Changing a nanobody against a Bacillaceae ester cyclase

The target is an ester cyclase from Bacillaceae, possibly one domain of it: MILLIGLERFSLMTFGALKIIGLEDKVAVRYTGHMTYKGGWEDIPSSDQRVKETGIMIIRFESGLIKEMWCEMSDLDVMNQLKK

The starting nanobody, numbered sequentially rather than by an antibody scheme: QVQLVESGGGLVQAGDSLRLACAASGITSSIDQMGWFRQAPGKEREYIARILRDGSTAYYADSVKGRYTISRDNAKNTAYLQMNSLKPEDTANYYCAAATMVAGGRSYIYDFYWGQGTQVTVSS

Modelled complex:
């Protein structure tokens, strides 16, 4: 039972190259995501731009429930895509 | 110590409405997202809805879309779930969840907190 992390600035995320590694109480997910920009970031106006994001999530569970998540995402690359 | 306390559960009849509340206390940082899950007897916990920090961006599971509305009051650190047109299949223990987020450059760290649940029973 994993919550999708919806950024308030993006929607319609679909996953591409997904890799998953599990160890003990943690799952690491390496993903490529495609999403639509809906505005509100760095005063960049929205025109429903499609962007590609890459990232890694590490998710820690306790008793089957998510307790922590660490995310590293390609924000600079996404911002450069939006400013073109 | 962060605590989430759900309230508003009860016994209602099919077609009725019910409003749940989830009050968060002990928060030392702002709550990024609040959401609701439910668990019926013998079933796994099911995601229902979540609402972002802005209080206006909400997402719903297909099973409740159009019948449930999530809202939040950031001044009170409280989320609400309005449940309309209730069906016997909606009978479950309803759990609140909250996520806090800390951003450091390109890194994001989420901590998740769970309530104890409030029972909703819908009779036919």

Every structure and every effect on binding described here comes from computation, not experiment.

With S107G+Y110F, predicted affinity holds about level, and the starting design remains the running best. Both positions are in the binder's CDR3, which pairs backbone to backbone with a target strand. G107 gives up the serine's hydrogen bond to the target's E72. F110 does what the tyrosine did, lying against the target's I5, M69 and C71 and bonding to the M69 backbone, which suggests that the ring matters more here than its hydroxyl.

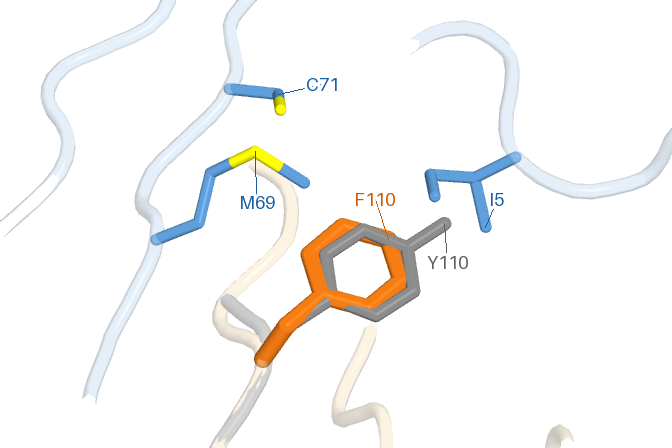
Y110F beside the target's I5, M69 and C71, with the old side chain gray, the new one orange and target residues blue. The close-ups each come from a single predicted structure, whose polar contacts are dashed; some don't hold up in repeat predictions, and the text doesn't count them.

L52H+S107Y leaves the binder's predicted hold looser than that of the running best. In CDR2, L52 rested against the target's E8, which histidine only grazes. Y107 trades the hydrogen bond to the target's E72 for contact with W70 and E72. Since glycine lost that bond without an evident net cost, tyrosine's bulk or the poorer contact at 52 seems the likelier trouble.

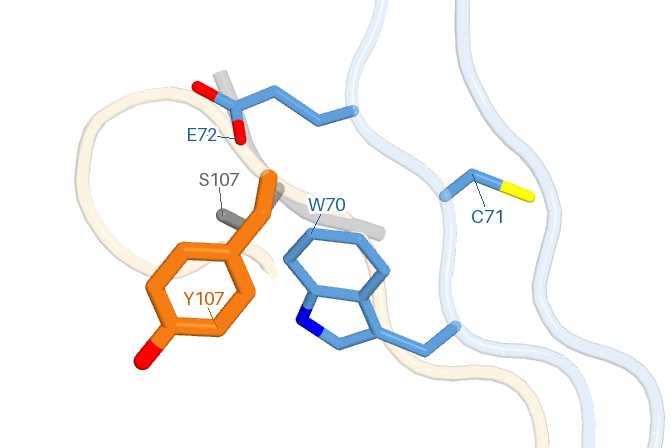
S107Y with the target's W70, C71 and E72.

Consider R106S+I109R, both in CDR3, which improves predicted binding and becomes the running best. R106 only brushed the target, whereas S106 forms a backbone hydrogen bond with the target's M73 and sits against D75, extending the strand pairing. R109 keeps the isoleucine's contact with the target's W70 and adds a salt bridge to E68. Arginine suits this spot, with a long stem to lay along the indole and a charged tip for the glutamate, though either change could account for the gain.

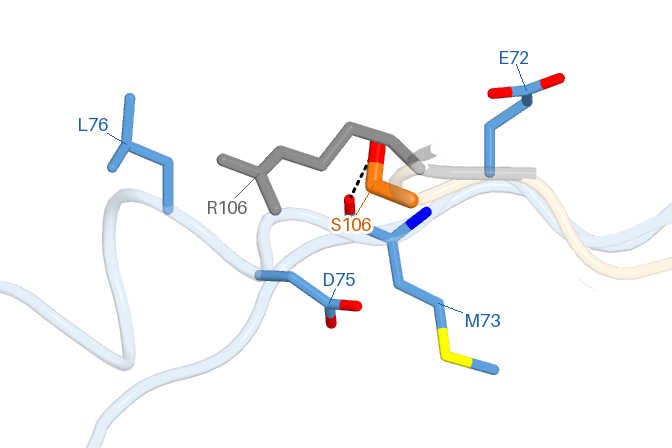
R106S with the target's E72, M73, D75 and L76.

What happens with Y108R+F112W is that predicted binding goes down and the pose shifts. The binder's Y108 lay against the target's C71, M73 and D75 and hydrogen-bonded to D75. Arginine keeps the backbone bond to C71 but loses D75 and brings a positive charge near the target's R9. F112, further along CDR3, nestled among the target's I5 and I66 through M69; tryptophan loses I5 and E68. Charge repulsion and an oversized ring are both plausible causes.

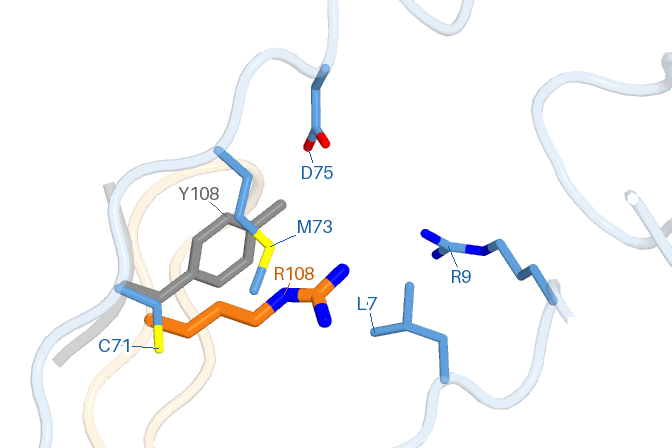
Y108R with the target's L7, R9, C71, M73 and D75.

As for Y110D+F112H, it greatly weakens predicted affinity, and the model cannot place the binder reliably. There are no new contacts to read, but the old rings both covered the target's I5 and M69. A carboxylate and a polar imidazole are probably poor substitutes on so greasy a surface.

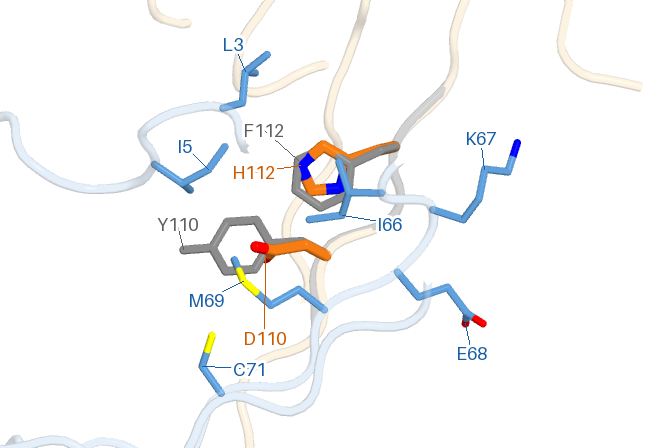
Y110D+F112H laid onto the earlier design's pose, with the target's I5, I66, M69 and C71.

As a result of S106I+F112Q, predicted affinity falls sharply. I106 touches the target's L76 instead of pairing with M73. Q112 hydrogen-bonds to the backbone of the target's I2 and L4, and pairs with M69 instead of K67. The strand has slipped out of register, and the binder's Y108 loses its hydrogen bonds while R109 loses its salt bridge. The new polar contacts apparently do not repay this.

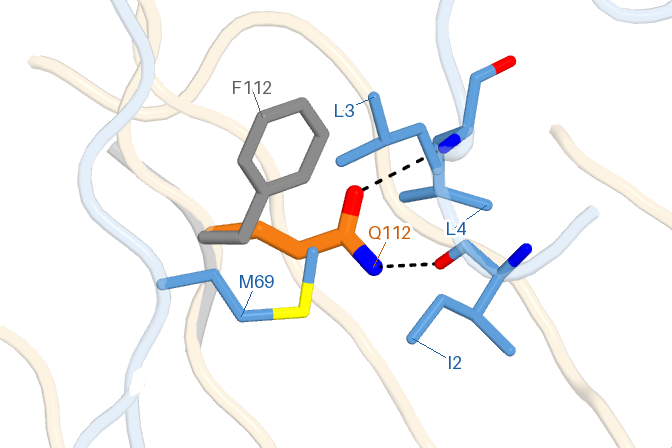
F112Q with the target's I2, L3, L4 and M69, the old binder laid onto the new pose.

R50W+R109L makes the modelled grip far looser than the running best's. In CDR2, W50 keeps the arginine's contact and backbone-directed hydrogen bond with the target's L4. L109 still meets the target's W70 but cannot form the salt bridge to E68. The pose shifts, and the binder's S106 and Y108 come away from the target's D75. Losing the charge pair may contribute, as may accommodating the bulky tryptophan.

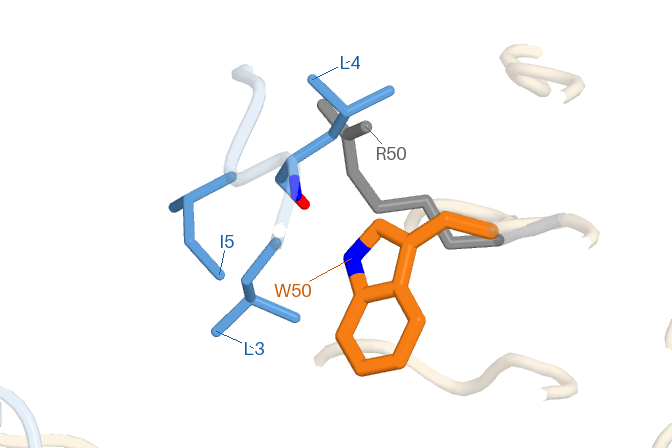
R50W with the target's L3, L4 and I5, the old binder laid onto the new pose.

Take Y110F+F112Y, which worsens predicted binding greatly. CDR3 slides two residues along the target strand: F110 takes over the old place of F112, pairing with the target's K67, while Y112 moves out to M1, L65 and I66. The binder's R45 and R50 also lose contacts. F110 stayed in register in the first trial, so suspicion falls on the added hydroxyl at 112, which may fit badly in that largely hydrophobic site.

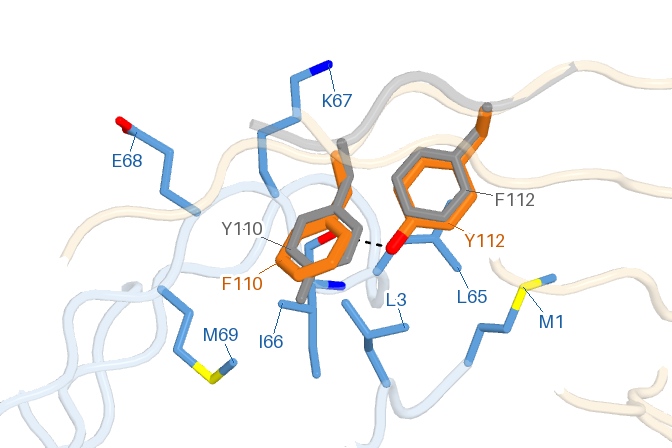
Y110F+F112Y with the target's M1, L3 and L65 through M69, the old binder laid onto the new pose.

With S107N+F112D, predicted binding goes far down, and no trustworthy pose emerges. Asparagine could in principle hydrogen-bond to the target's E72 as serine did. Aspartate is the harder change to accommodate, since it would put a negative charge where the ring lay among the target's I5, I66 and M69, close to E68.

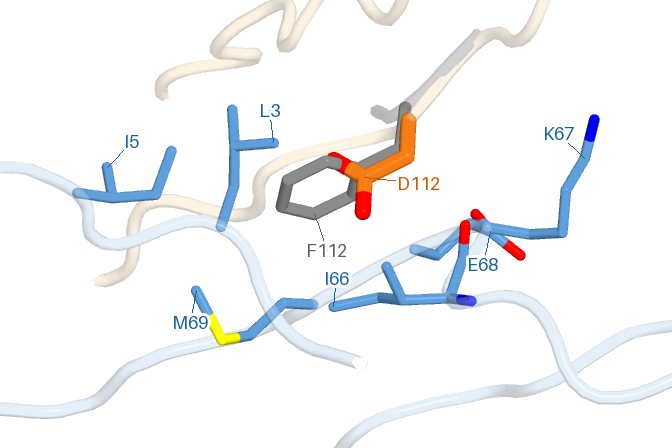
F112D laid onto the earlier design's pose, with the target's I5, I66, E68 and M69.

R50S+L52K, both in CDR2, leaves predicted affinity about as it is, and the running best stands. S50 loses the arginine's hydrogen bond and contact with the target's L4. K52 lies against the target's E8 as leucine did, with no salt bridge despite the opposite charges. Either R50 is dispensable or the lysine makes up for its loss.

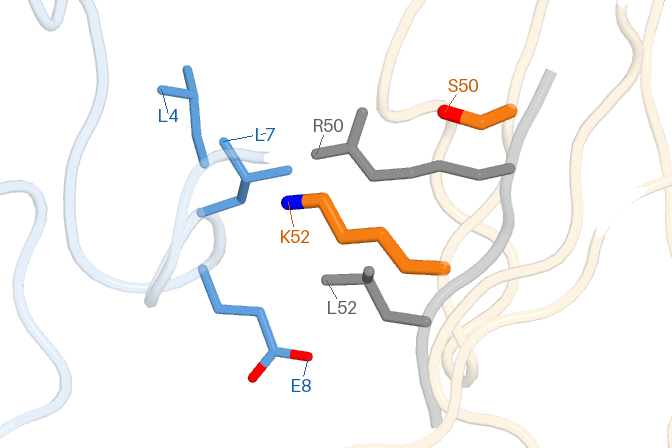
R50S+L52K with the target's L4, L7 and E8.

As a result of D32S+D111A, predicted affinity decreases steeply, and the binder finds no dependable placement. D32, in CDR1, had no lasting contact with the target, and D111, in CDR3, sat near the like charge of the target's E68. Removing that repulsion might have been expected to help, so the contacts do not explain this result.

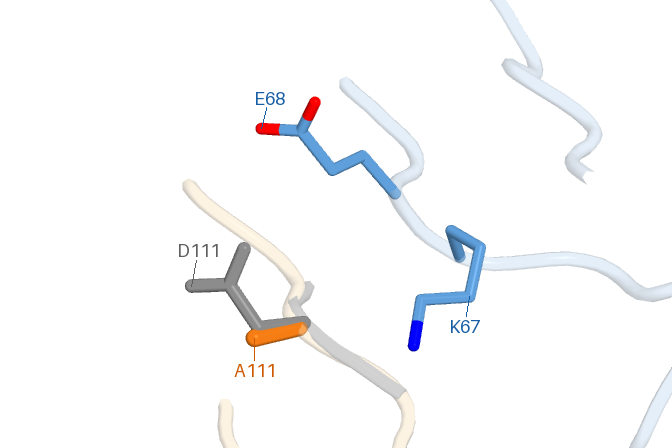
D111A laid onto the earlier design's pose, with the target's K67 and E68.

Y59L+Y108I leaves the predicted hold much looser than the running best's, again without a settled pose. Y59, in CDR2, only skimmed the target's L7 and E8. Y108 had more to lose: isoleucine can neither offer a flat ring to the target's M73 nor hydrogen-bond to D75 through its side chain, which makes it the likelier cause.

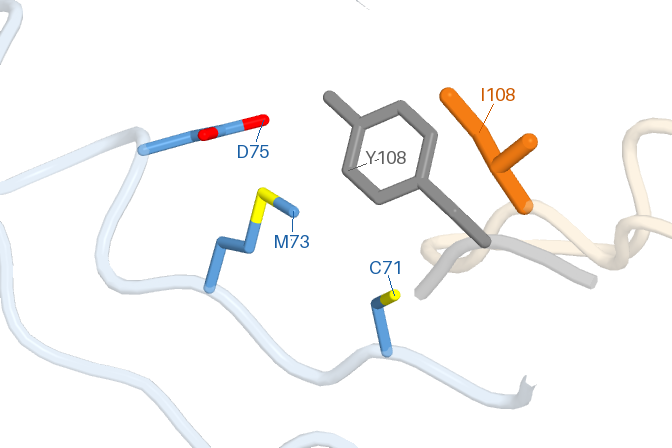
Y108I laid onto the earlier design's pose, with the target's C71, M73 and D75.

Consider T100N+F112Y, which greatly worsens predicted binding. Position 100, in CDR3, makes no consistent target contact before or after. Y112 again leaves the phenylalanine's site, this time the other way, pairing with the target's M69 and touching L3, L4 and C71. The binder's S106 loses its backbone bond to the target's M73. Tyrosine at 112 has now slipped with two different partners, strengthening the inference that its hydroxyl is unwelcome.

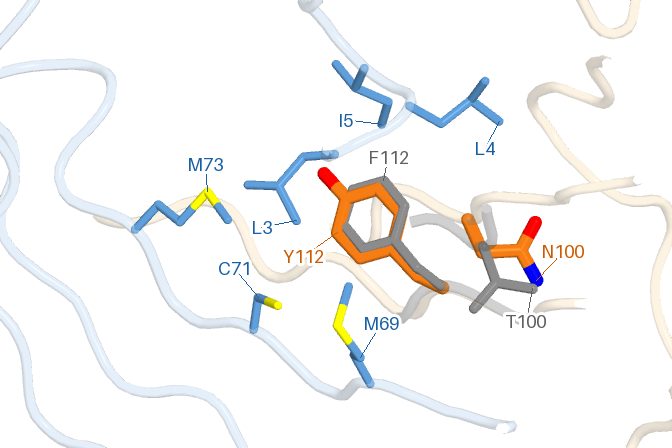
T100N+F112Y with the target's L3, L4, M69 and C71, the old binder laid onto the new pose.

What happens with Y108S+D111F is that predicted binding drops and the binder docks differently. S108 retains none of the tyrosine's contacts with the target's C71, M73 and D75. F111, formerly an aspartate near the target's E68, now lies against G6 and bonds to its backbone. Losing one ring may release the original pose, while the new ring may favor another.

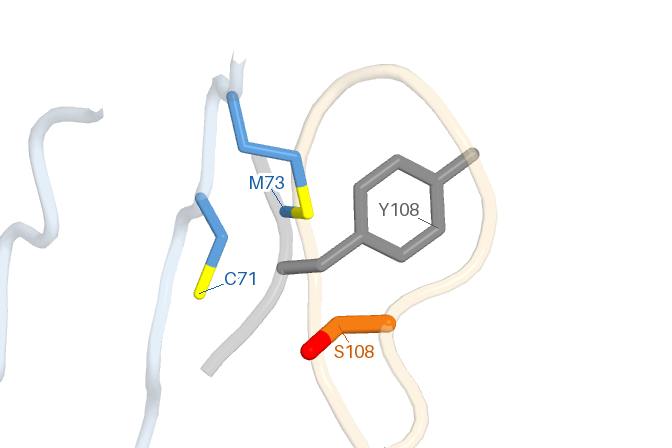
Y108S with the target's C71 and M73, the old binder laid onto the new pose.

As for G105A+Y108E, it weakens predicted affinity. In CDR3, A105 loses the glycine's faint contact with the target's D75. E108 keeps only the backbone bond to the target's C71, and the binder's S106 lets go of M73 and D75. Glutamate is a poor match for a nearby aspartate, and the extra methyl at 105 might also constrain the loop.

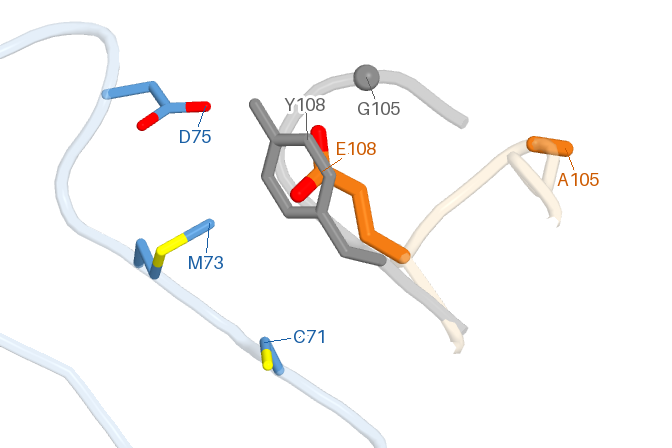
G105A+Y108E with the target's C71, M73 and D75.

As a result of L52V+S107D, predicted affinity decreases. The shorter V52 no longer reaches the target's E8, and D107 replaces a hydrogen bond to the target's E72 with a like charge beside it. The binder's S106 and Y108 both lose contact with the target's D75, as though repulsion were peeling this end of CDR3 away, although the valine may share the blame.

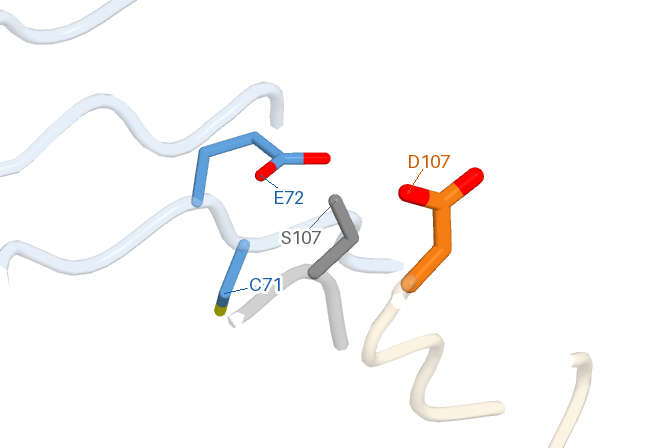
S107D with the target's C71 and E72.

D32N+R109I leaves the expected hold far looser than the running best's, with no credible pose. Isoleucine forfeits the salt bridge to the target's E68, yet the starting design docked with I109, so that seems an incomplete explanation. Both variants that replace the binder's D32 lose their pose, hinting at a structural role that its target contacts do not reveal.

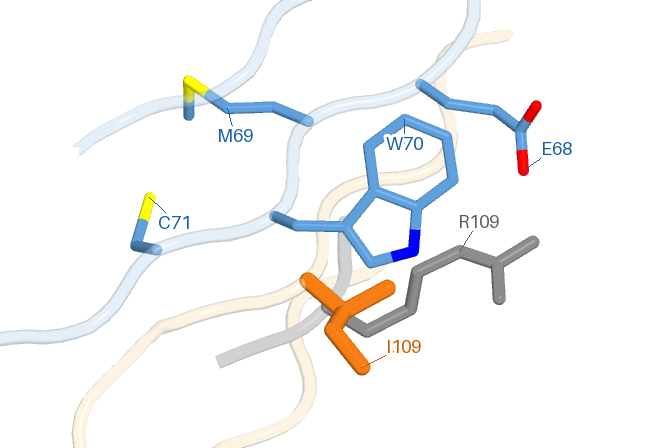
R109I laid onto the earlier design's pose, with the target's E68 through C71.

Take D54S+Y110F, which improves predicted binding and becomes the running best. D54, in CDR2, had no stable contact and in the starting design lay near the like charge of the target's E8. S54 hydrogen-bonds to E8 through both side chain and backbone. F110 keeps the target's I5 and M69 but loses C71. The binder's Q33, R53 and Y108 also gain contacts along the target's G6 to E8 loop. Given the level result with Y110F earlier, the serine looks the likelier source, though it is not tested alone.

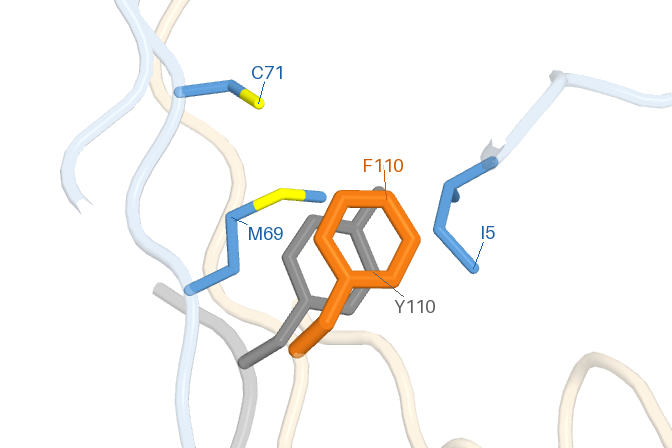
Y110F with the target's I5, M69 and C71.

With L52F+D111T, predicted binding goes up, and both changes are carried forward. Where leucine touched only the target's E8, F52 spreads across G6, L7 and E8. T111 just brushes the target's K67 and E68, but removes the like charge near E68. The binder's T57 gains a hydrogen bond to the target's E8 and Y59 reaches L12, while R53 and S54 give up their backbone bonds to E8. Broader loop coverage and less repulsion could both contribute.

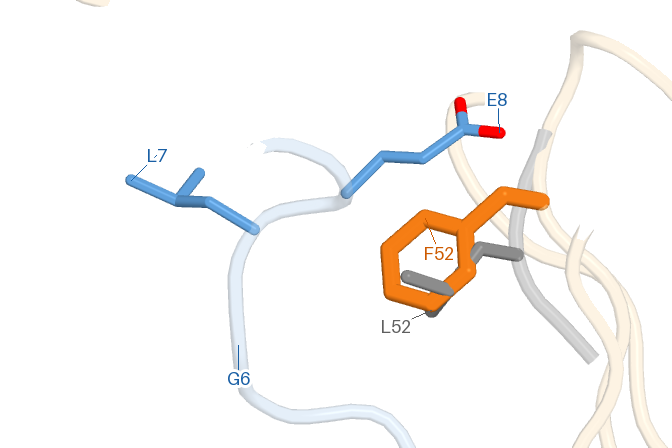
L52F with the target's G6, L7 and E8.

The best design overall carries L52F+D54S+R106S+I109R+Y110F+D111T, and is predicted to bind far better than the start, with a confidently modelled interface: QVQLVESGGGLVQAGDSLRLACAASGITSSIDQMGWFRQAPGKEREYIARIFRSGSTAYYADSVKGRYTISRDNAKNTAYLQMNSLKPEDTANYYCAAATMVAGGSSYRFTFYWGQGTQVTVSS

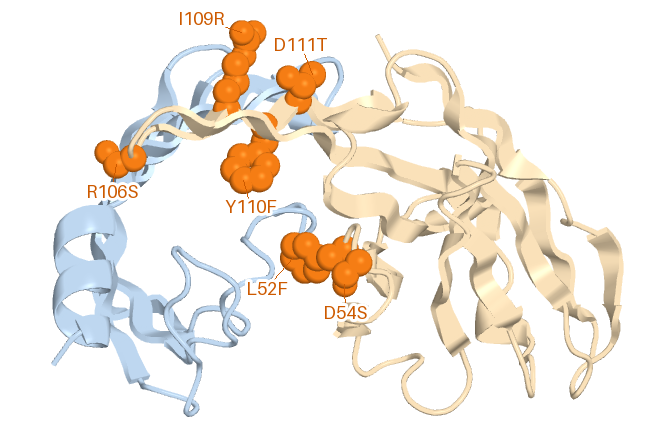
The final complex, target pale blue and binder pale orange, with side chains that differ from the start as orange spheres.

The predictions favor a binder whose CDR3 lies in register along the target's strand, with binder positions 106, 108, 110 and 112 pairing with the target's M73, C71, M69 and K67. They favor a small serine at 106, tyrosine at 108 for its ring and its hydrogen bond to the target's D75, phenylalanine or tyrosine at 110, and phenylalanine at 112. Every variant that replaces Y108 or F112 fares worse, though always alongside another change. On the strand's other face, the target's E72 and E68 are suited by a small neutral residue at binder position 107, arginine at 109 and threonine at 111.

Around the target's G6 to E8 loop, the predictions favor a broad ring at binder position 52 and neutral hydrogen-bond donors at 54 and 57. The binder's Q33, F37 and R50 meet the target's L4, and its framework R45 and W114 cover L65, though of these only R50 is varied. The things to avoid appear to be like charges beside the target's E8, R9, E68, E72 and D75, polar or larger side chains at binder position 112, loss of the ring at 108 or 110 and, more tentatively, replacement of the binder's D32.